Side-chain swaps in a minibinder against glutaredoxin

The target is glutaredoxin: MSYEELFPKLDAFVESNKVVLFMKGDPEAPKCGFSKKVVEALKNEGVESFAHMNILANDTLREGVKKYSDWPTYPQLYVDGEFVGGCDIVLQMAEDGELHELLLEKGVITA

The starting binder is: SKEEYEKERREKQIKTVKRLMEFLERQFAKRGVSKEELQRLAKELAEEKGDSKLPENFSESAVNGGNFLTYLKLYVISKKLVEQQ

The two are predicted to dock like this:
Amino acid sequence: MSYEELFPKLDAFVESNKVVLFMKGDPEAPKCGFSKKVVEALKNEGVESFAHMNILANDTLREGVKKYSDWPTYPQLYVDGEFVGGCDIVLQMAEDGELHELLLEKGVITA
Amino acid sequence: SKEEYEKERREKQIKTVKRLMEFLERQFAKRGVSKEELQRLAKELAEEKGDSKLPENFSESAVNGGNFLTYLKLYVISKKLVEQQ
């Protein structure tokens, strides 16, 4: 599958799910400490369920999502169809209260 | 159409990158680095290293107190993406 064919499918995925995490492993068994930290941050904000893709399961997906987001690392968080950041940015947003505010604004969580 | 799709995707990318640049500017401001200083440092980094790429272990650098350099590299890349659009 070419990236040209992949990108509209990724659009559909991130637009049909309020919260999407592209990660190494699964939320129940993360394969990377950075992926684990973002999963924990989402749960701490009250996001008990979210969509994900384990990019270790498919090399085309792993390379394609990097090009889709123009971001070279995992995890990658999308909220309401828009790229938010990776581990470092998401954790900083959580520390500053900005992640909580974003999730409230997008209707993912309630006060 | 294909042209409309690519235009919409590019517009979303620019919007996202501009939000990211604003976030980074706030992070640097909290650390006493003005927007003008940030732009100067970003220009110097871009000229020294050319088209810098984020490393595969980008998040790991942040854990070891590398947030400043990591954020600066990210700002350089974001700025370049905006300028190319």
């Amino acid at each position: 599958m070419s990236y040209e064919e992949l990108f509209p499918k990724l659009d559909a995925f991130v637009e049909s799910n309020k919260v999407v995490l592209f990660m190494k492993g699964d939320p129940e068994a993360p394969k990377c400490g950075f992926s684990k930290k973002v999963v924990e941050a989402l749960k701490n904000e009250g996001v008990e369920s979210f969509a994900h893709m384990n990019i270790l399961a498919n090399d085309t997906l792993r390379e394609g999502v990097k090009k889709y987001s123009d971001w070279p690392t995992y995890p990658q968080l999308y909220v309401d169809g828009e790229f938010v950041g990776g581990c470092d940015i998401v954790l900083q947003m959580a520390e500053d209260g900005e992640l909580h505010e974003l999730l409230l604004e997008k209707g993912v969580i309630t006060a | 159409s294909k042209e409309e799709y690519e235009k919409e995707r590019r517009e979303k990318q620019i919007k996202t990158v501009k939000r990211l640049m604003e976030f980074l500017e706030r992070q640097f401001a909290k650390r006493g680095v003005s927007k003008e200083e940030l732009q100067r440092l970003a220009k110097e980094l871009a000229e020294e290293k050319g088209d810098s790429k984020l490393p595969e272990n980008f998040s790991e650098s942040a854990v070891n107190g590398g947030n400043f350099l990591t954020y600066l590299k990210l700002y350089v890349i974001s700025k370049k993406l905006v300028e190319q659009q």

All structures and effects described here are computational predictions, and none has been confirmed by experiment.

We begin with Q27F, in the binder's first helix, where Gln27 rests against target Gln92 and hydrogen-bonds to target Asp96. The swap is a predicted loss for binding, so the starting design remains the parent, meaning the best design so far. The variant cannot be placed reliably on the target. A phenyl ring cannot supply the amide's hydrogen bond, which may explain the loss.

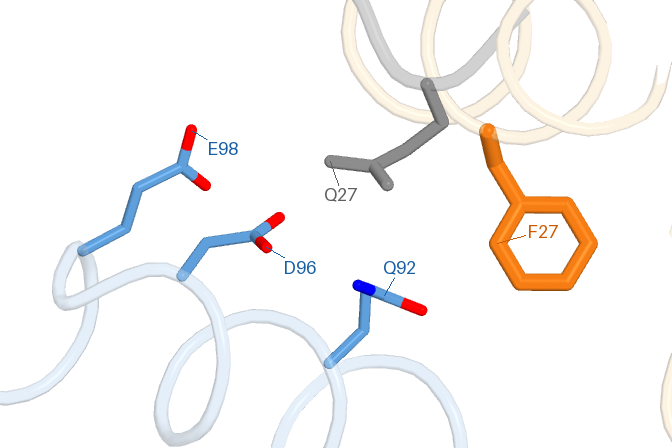
Q27F near target Gln92, Asp96 and Glu98, with the old side chain in gray, the new one in orange and target residues in blue. In every panel, a dashed line is a polar contact in that particular model; the text counts only contacts that most of the models share.

K12E reverses the charge of binder Lys12, which forms a salt bridge with target Glu15. What this does, in the model, is sharply reduce binding. No trustworthy complex emerges, probably because an attractive pair has become two repelling carboxylates.

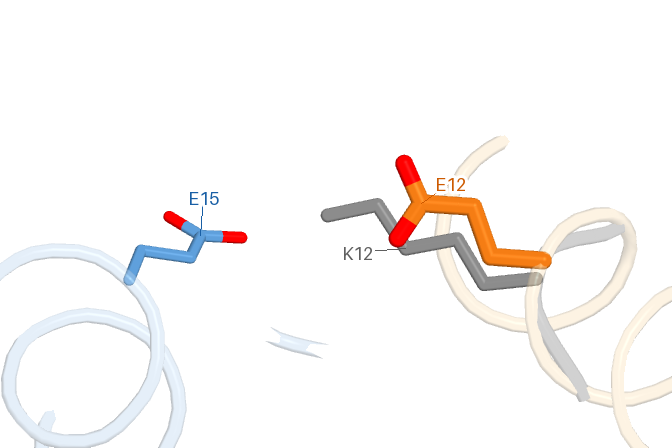
K12E beside target Glu15, with the variant laid onto the parent's pose.

T16Y replaces binder Thr16, which lies against target Phe83. Predicted affinity falls steeply. The binder's placement becomes uncertain, and a reasonable inference is that a site suited to threonine has no room for an aromatic ring.

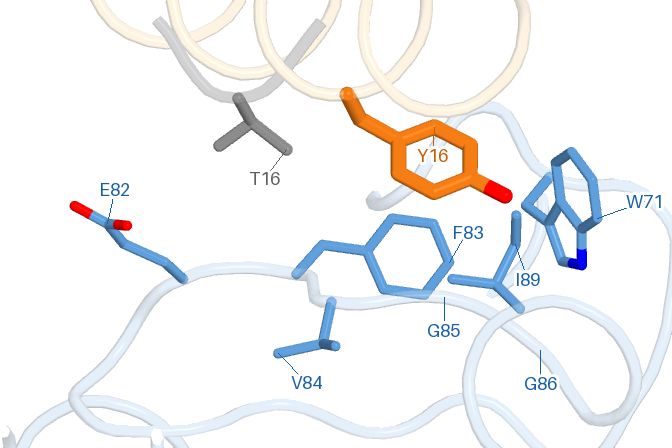
T16Y among target Trp71, Glu82 through Gly86, and Ile89.

Q84E alters Gln84, at the end of the binder's third helix, which makes no lasting contact with the target. Applied to this binder, the swap is predicted to be neutral. The glutamate finds no partner either, which would explain why its charge matters little, and the parent is kept.

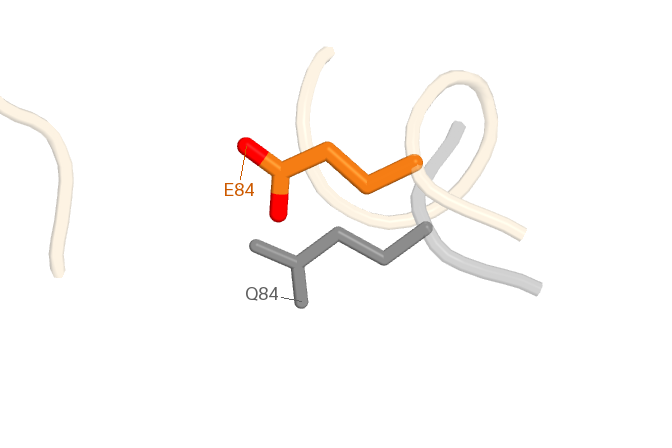
Q84E, with no target residue close enough to be drawn.

Q13I changes Gln13 in the binder's first helix, a residue that only grazes target Asp70. In the prediction, this variant looks like a better binder than the parent. Ile13 settles against Asp70, while binder Tyr71 gains a hydrogen bond and close contact with target Gln92. The branched hydrocarbon may fit this target loop more snugly and help seat the rest of the binder. Q13I is carried forward.

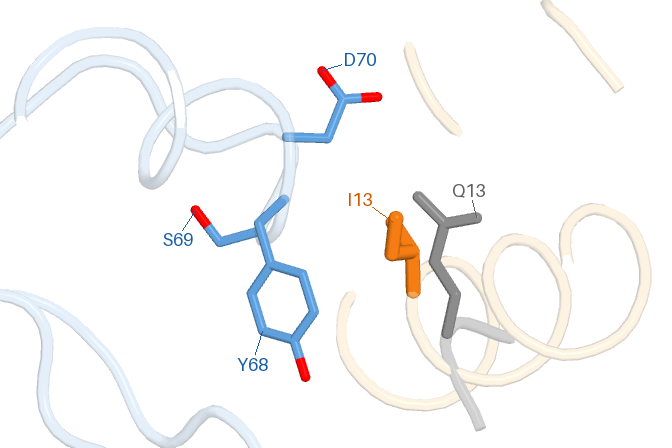
Q13I beside target Tyr68, Ser69 and Asp70.

K12E is now made in the Q13I parent, again replacing the lysine paired with target Glu15. Relative to that parent, it gives a far poorer predicted binder. Once more there is no dependable bound arrangement, suggesting that the packing of Ile13 cannot offset the charge repulsion.

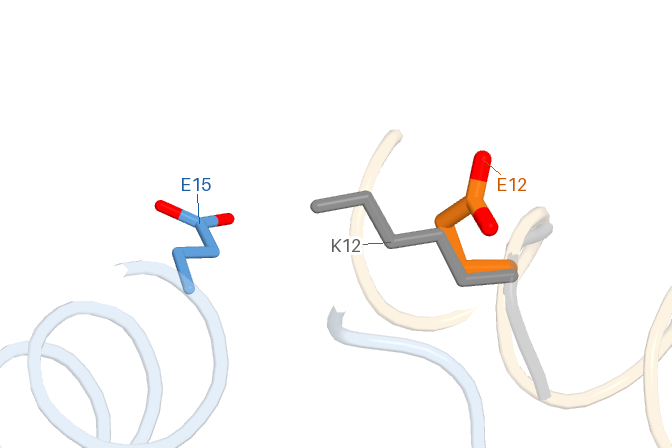
K12E in the Q13I parent, beside target Glu15.

Y5N replaces binder Tyr5, which leans on target Phe7 and Asp11 and hydrogen-bonds to the latter. The swap is a computed loss for binding. Asn5 keeps no consistent contact, and the binder shifts: its Arg9 loses a hydrogen bond to the backbone of target Tyr68, and its Tyr71 loses packing against target Gln92. Asparagine is probably too short to anchor this end of the helix.

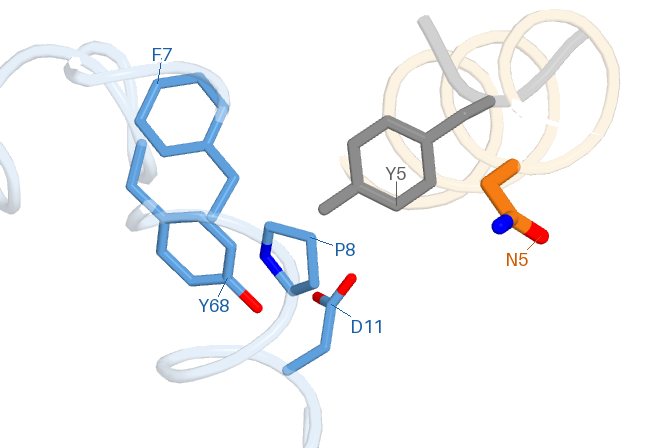
Y5N near target Phe7, Pro8, Asp11 and Tyr68.

R9D acts on binder Arg9, which lies along target Phe7 and hydrogen-bonds to the backbone of target Lys67 and Tyr68. What the swap does is greatly reduce modelled binding, leaving the complex poorly defined. Arginine can reach backbone carbonyls and donate hydrogen bonds to them, and aspartate likely falls short on both counts.

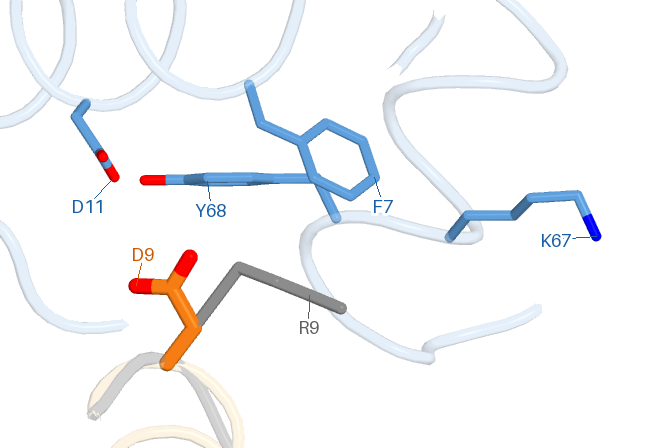
R9D laid onto the parent's pose, near target Phe7, Asp11, Lys67 and Tyr68.

F23V exchanges binder Phe23, whose ring sits among target Ile89, Gln92, Met93 and Glu98. Expected affinity goes far down. The prediction does not settle on a position for the variant. Valine is also hydrophobic, but presumably too small to cover this patch of the target's helical surface.

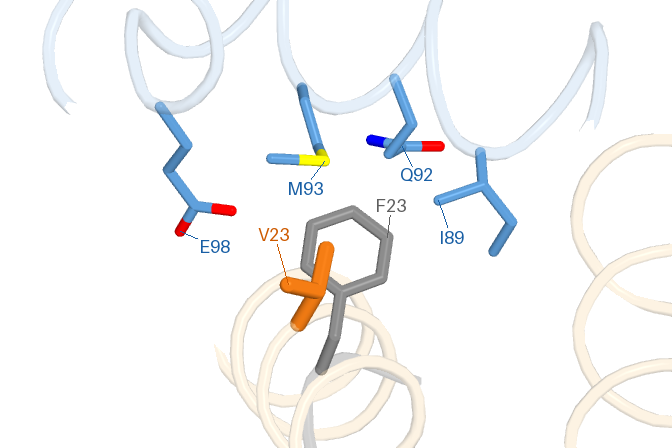
F23V among target Ile89, Gln92, Met93 and Glu98.

Q27R returns to binder Gln27, with its contact to target Gln92 and hydrogen bond to target Asp96. In this binder, the swap is predicted to be detrimental. Arg27 still touches Gln92 but does not bond to Asp96. Binder Arg31 also loses a hydrogen bond to Gln92, although binder Tyr71 gains contact with target Asp88. Together with Q27F, this suggests that glutamine's length and bonding geometry matter. Opposite charges near each other do not guarantee a salt bridge.

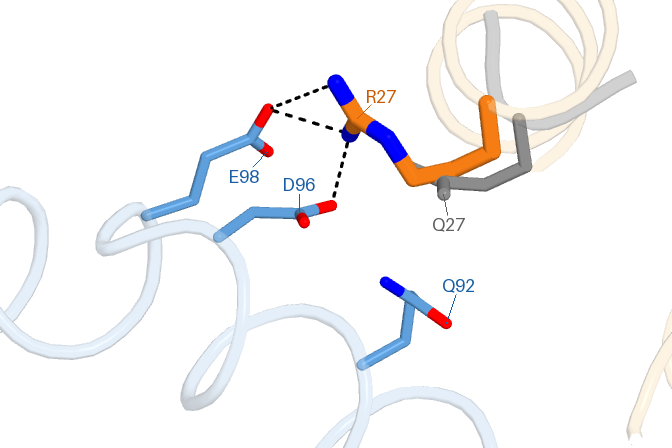
Q27R near target Gln92, Asp96 and Glu98.

L20H replaces Leu20, in the binder's first helix, which touches target Trp71 and Ile89. As modelled, the variant looks like a much better binder than the parent. His20 keeps both contacts, adds target Phe83 and hydrogen-bonds to the backbone of target Val84. Packing is lost between binder Tyr71 and target Gln92, and between binder Leu81 and target Asp70. The imidazole probably outweighs those losses by fitting among hydrophobic side chains while satisfying a polar backbone group on the target's strand. The parent now carries Q13I and L20H.

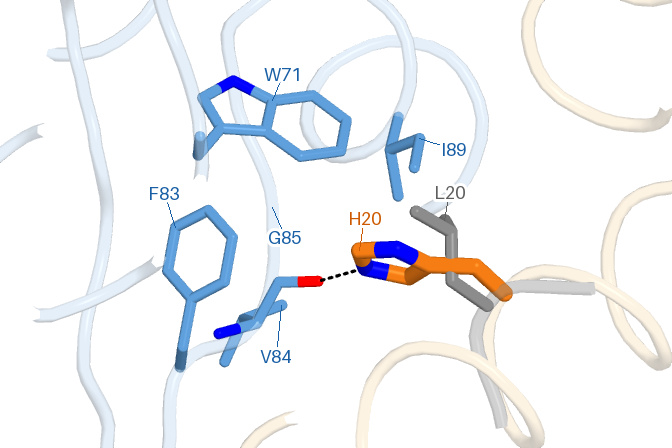
L20H among target Trp71, Phe83, Val84, Gly85 and Ile89.

I13L substitutes an isomer for binder Ile13, which now rests on target Ser69 and Asp70. Relative to the parent, the result is predicted to be a much poorer binder. Leu13 retains only the Asp70 contact. Branching close to the backbone may be what suits this loop, though the contacts alone hardly explain so large a drop.

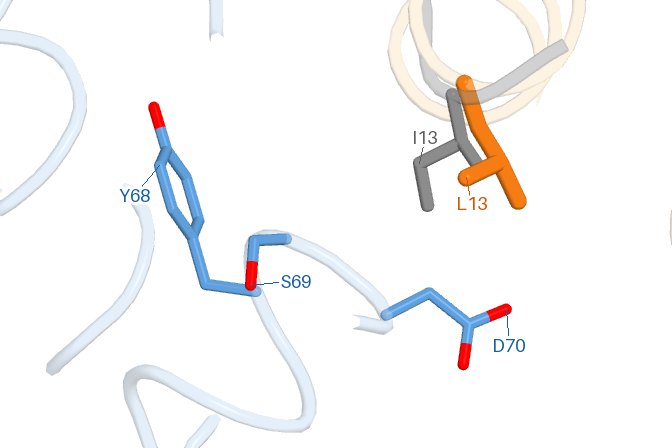
I13L beside target Tyr68, Ser69 and Asp70.

T16I revisits binder Thr16, still set against target Phe83. The swap is a large predicted loss for binding, and it yields no reliable complex. Isoleucine keeps threonine's branching but is bulkier and lacks the hydroxyl. Since tyrosine also fares badly, limited space is the simplest shared explanation, though the placement of threonine's hydroxyl could matter too.

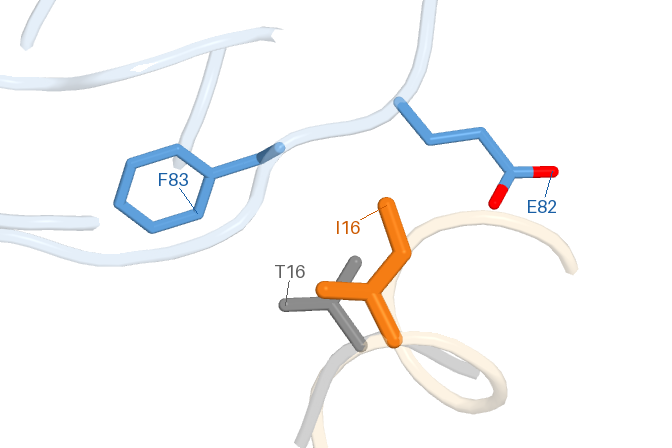
T16I laid onto the parent's pose, beside target Glu82 and Phe83.

S59T adds a methyl group to Ser59, a binder loop residue that hydrogen-bonds to target Thr73. What this does is leave computed binding about as it was. Thr59 has no persistent target contact, so that hydrogen bond probably contributes little. The swap is not kept.

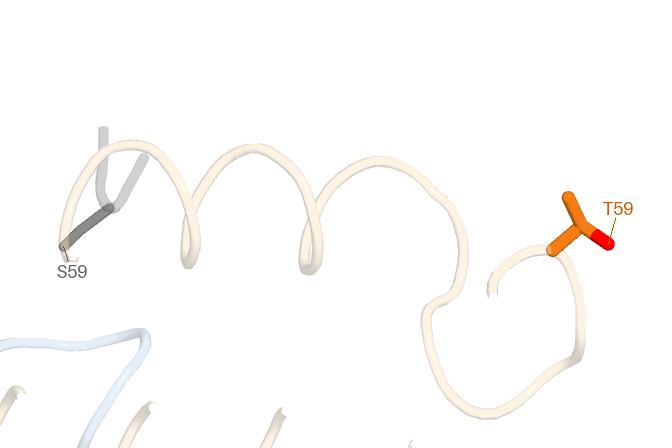
S59T, with the parent laid onto the variant's pose and no target residue near enough to be drawn.

N64Q lengthens binder Asn64, a loop residue that just brushes target Gln92 and Glu95. Predicted affinity stays essentially flat. Gln64 takes no steady hold on the target, consistent with a peripheral position, and the parent stands.

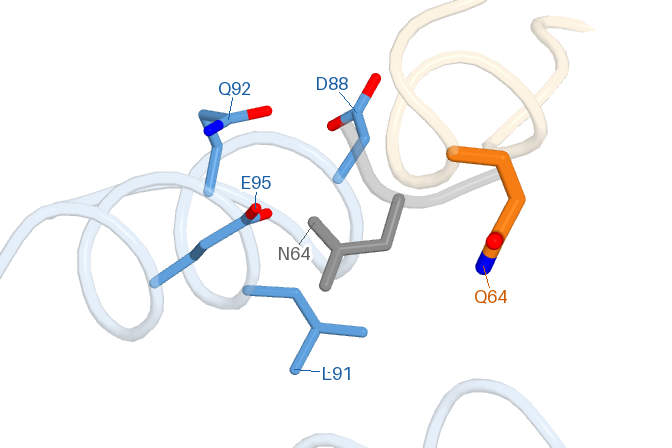
N64Q near target Asp88, Leu91, Gln92 and Glu95.

A62N puts an amide at binder Ala62, a loop residue in marginal contact with target Asp88. Applied here, the swap is expected to be neutral for binding. Asn62 finds no regular partner and presumably remains in solvent, so the parent is unchanged.

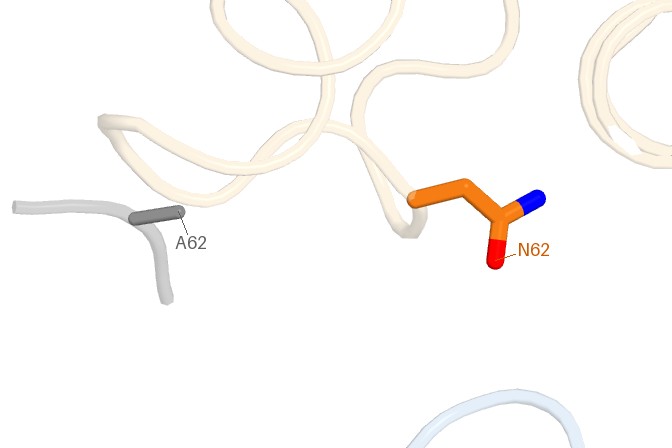
A62N, with the parent laid onto the variant's pose and no target residue within drawing range.

I77R changes Ile77, in the binder's third helix, which has no sustained contact with the target. By prediction, this variant looks like a better binder than the parent. Arg77 forms a salt bridge with target Asp70, hydrogen-bonds to its backbone and lies against target Pro72. Binder Leu81 also regains its contact with Asp70. The long, positive side chain seems to span a gap that isoleucine cannot. I77R joins Q13I and L20H in the parent.

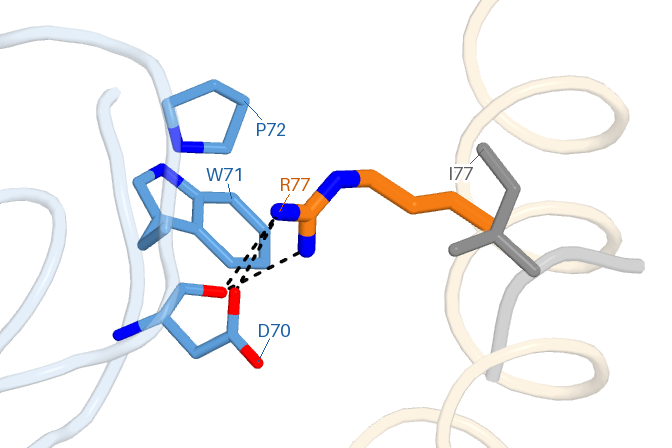
I77R beside target Asp70, Trp71 and Pro72.

R9Y places an aromatic ring at binder Arg9, which still contacts target Phe7 and bonds to the backbone of target Lys67 and Tyr68. Relative to the parent, the swap makes a far poorer binder in the model, with no well-defined placement. Tyrosine might pack with Phe7, but like aspartate it probably cannot reproduce arginine's backbone hydrogen bonds.

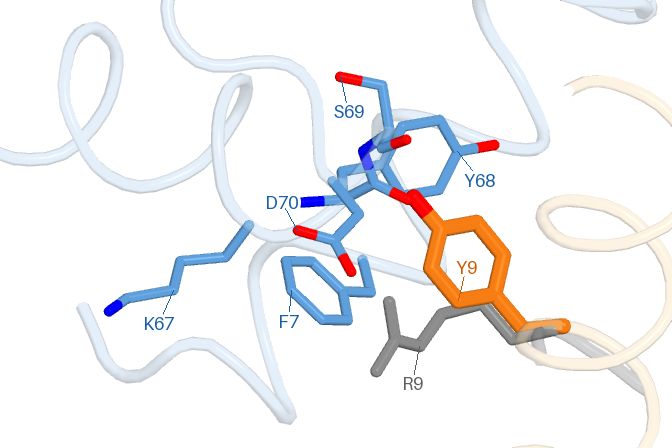
R9Y laid onto the parent's pose, near target Phe7 and Lys67 through Asp70.

The best design overall carries Q13I, L20H and I77R, and is predicted to bind far better than the start: SKEEYEKERREKIIKTVKRHMEFLERQFAKRGVSKEELQRLAKELAEEKGDSKLPENFSESAVNGGNFLTYLKLYVRSKKLVEQQ

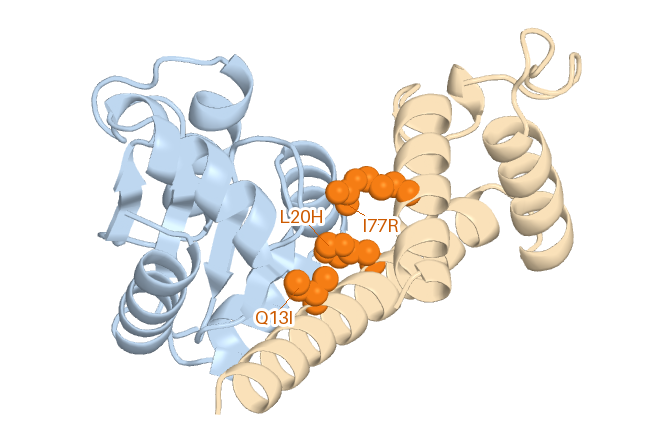
The final complex, with the target in pale blue, the binder in pale orange and the side chains that differ from the start as orange spheres.

For this target, the predictions favor an interface carried mainly by the binder's first helix. At its center, they favor a compact threonine at position 16 against target Phe83, a histidine at 20 that both packs and bonds to the backbone of target Val84, and a broad aromatic ring at 23 over target Ile89 and Met93. The target loop around Asp70 is best met by isoleucine at binder position 13 and, from the third helix, arginine at 77.

Toward the ends of the first helix, the predictions favor hydrogen-bond donors with suitable reach: binder Tyr5 for target Asp11, binder Arg9 for the backbone of target Lys67 and Tyr68, and binder Gln27 for target Asp96. Binder Lys2, Lys15, Arg26 and Lys30 pair with acidic target residues, though no variant tests them.

On the binder, the predictions argue against a negative charge at 12, even though the Lys12 salt bridge is not among the final contacts. They also disfavor extra bulk at 16, smaller side chains at 5 or 23, leucine at 13, and the replacements tried for Arg9 and Gln27. The modest swaps at 59, 62, 64 and 84 make little predicted difference.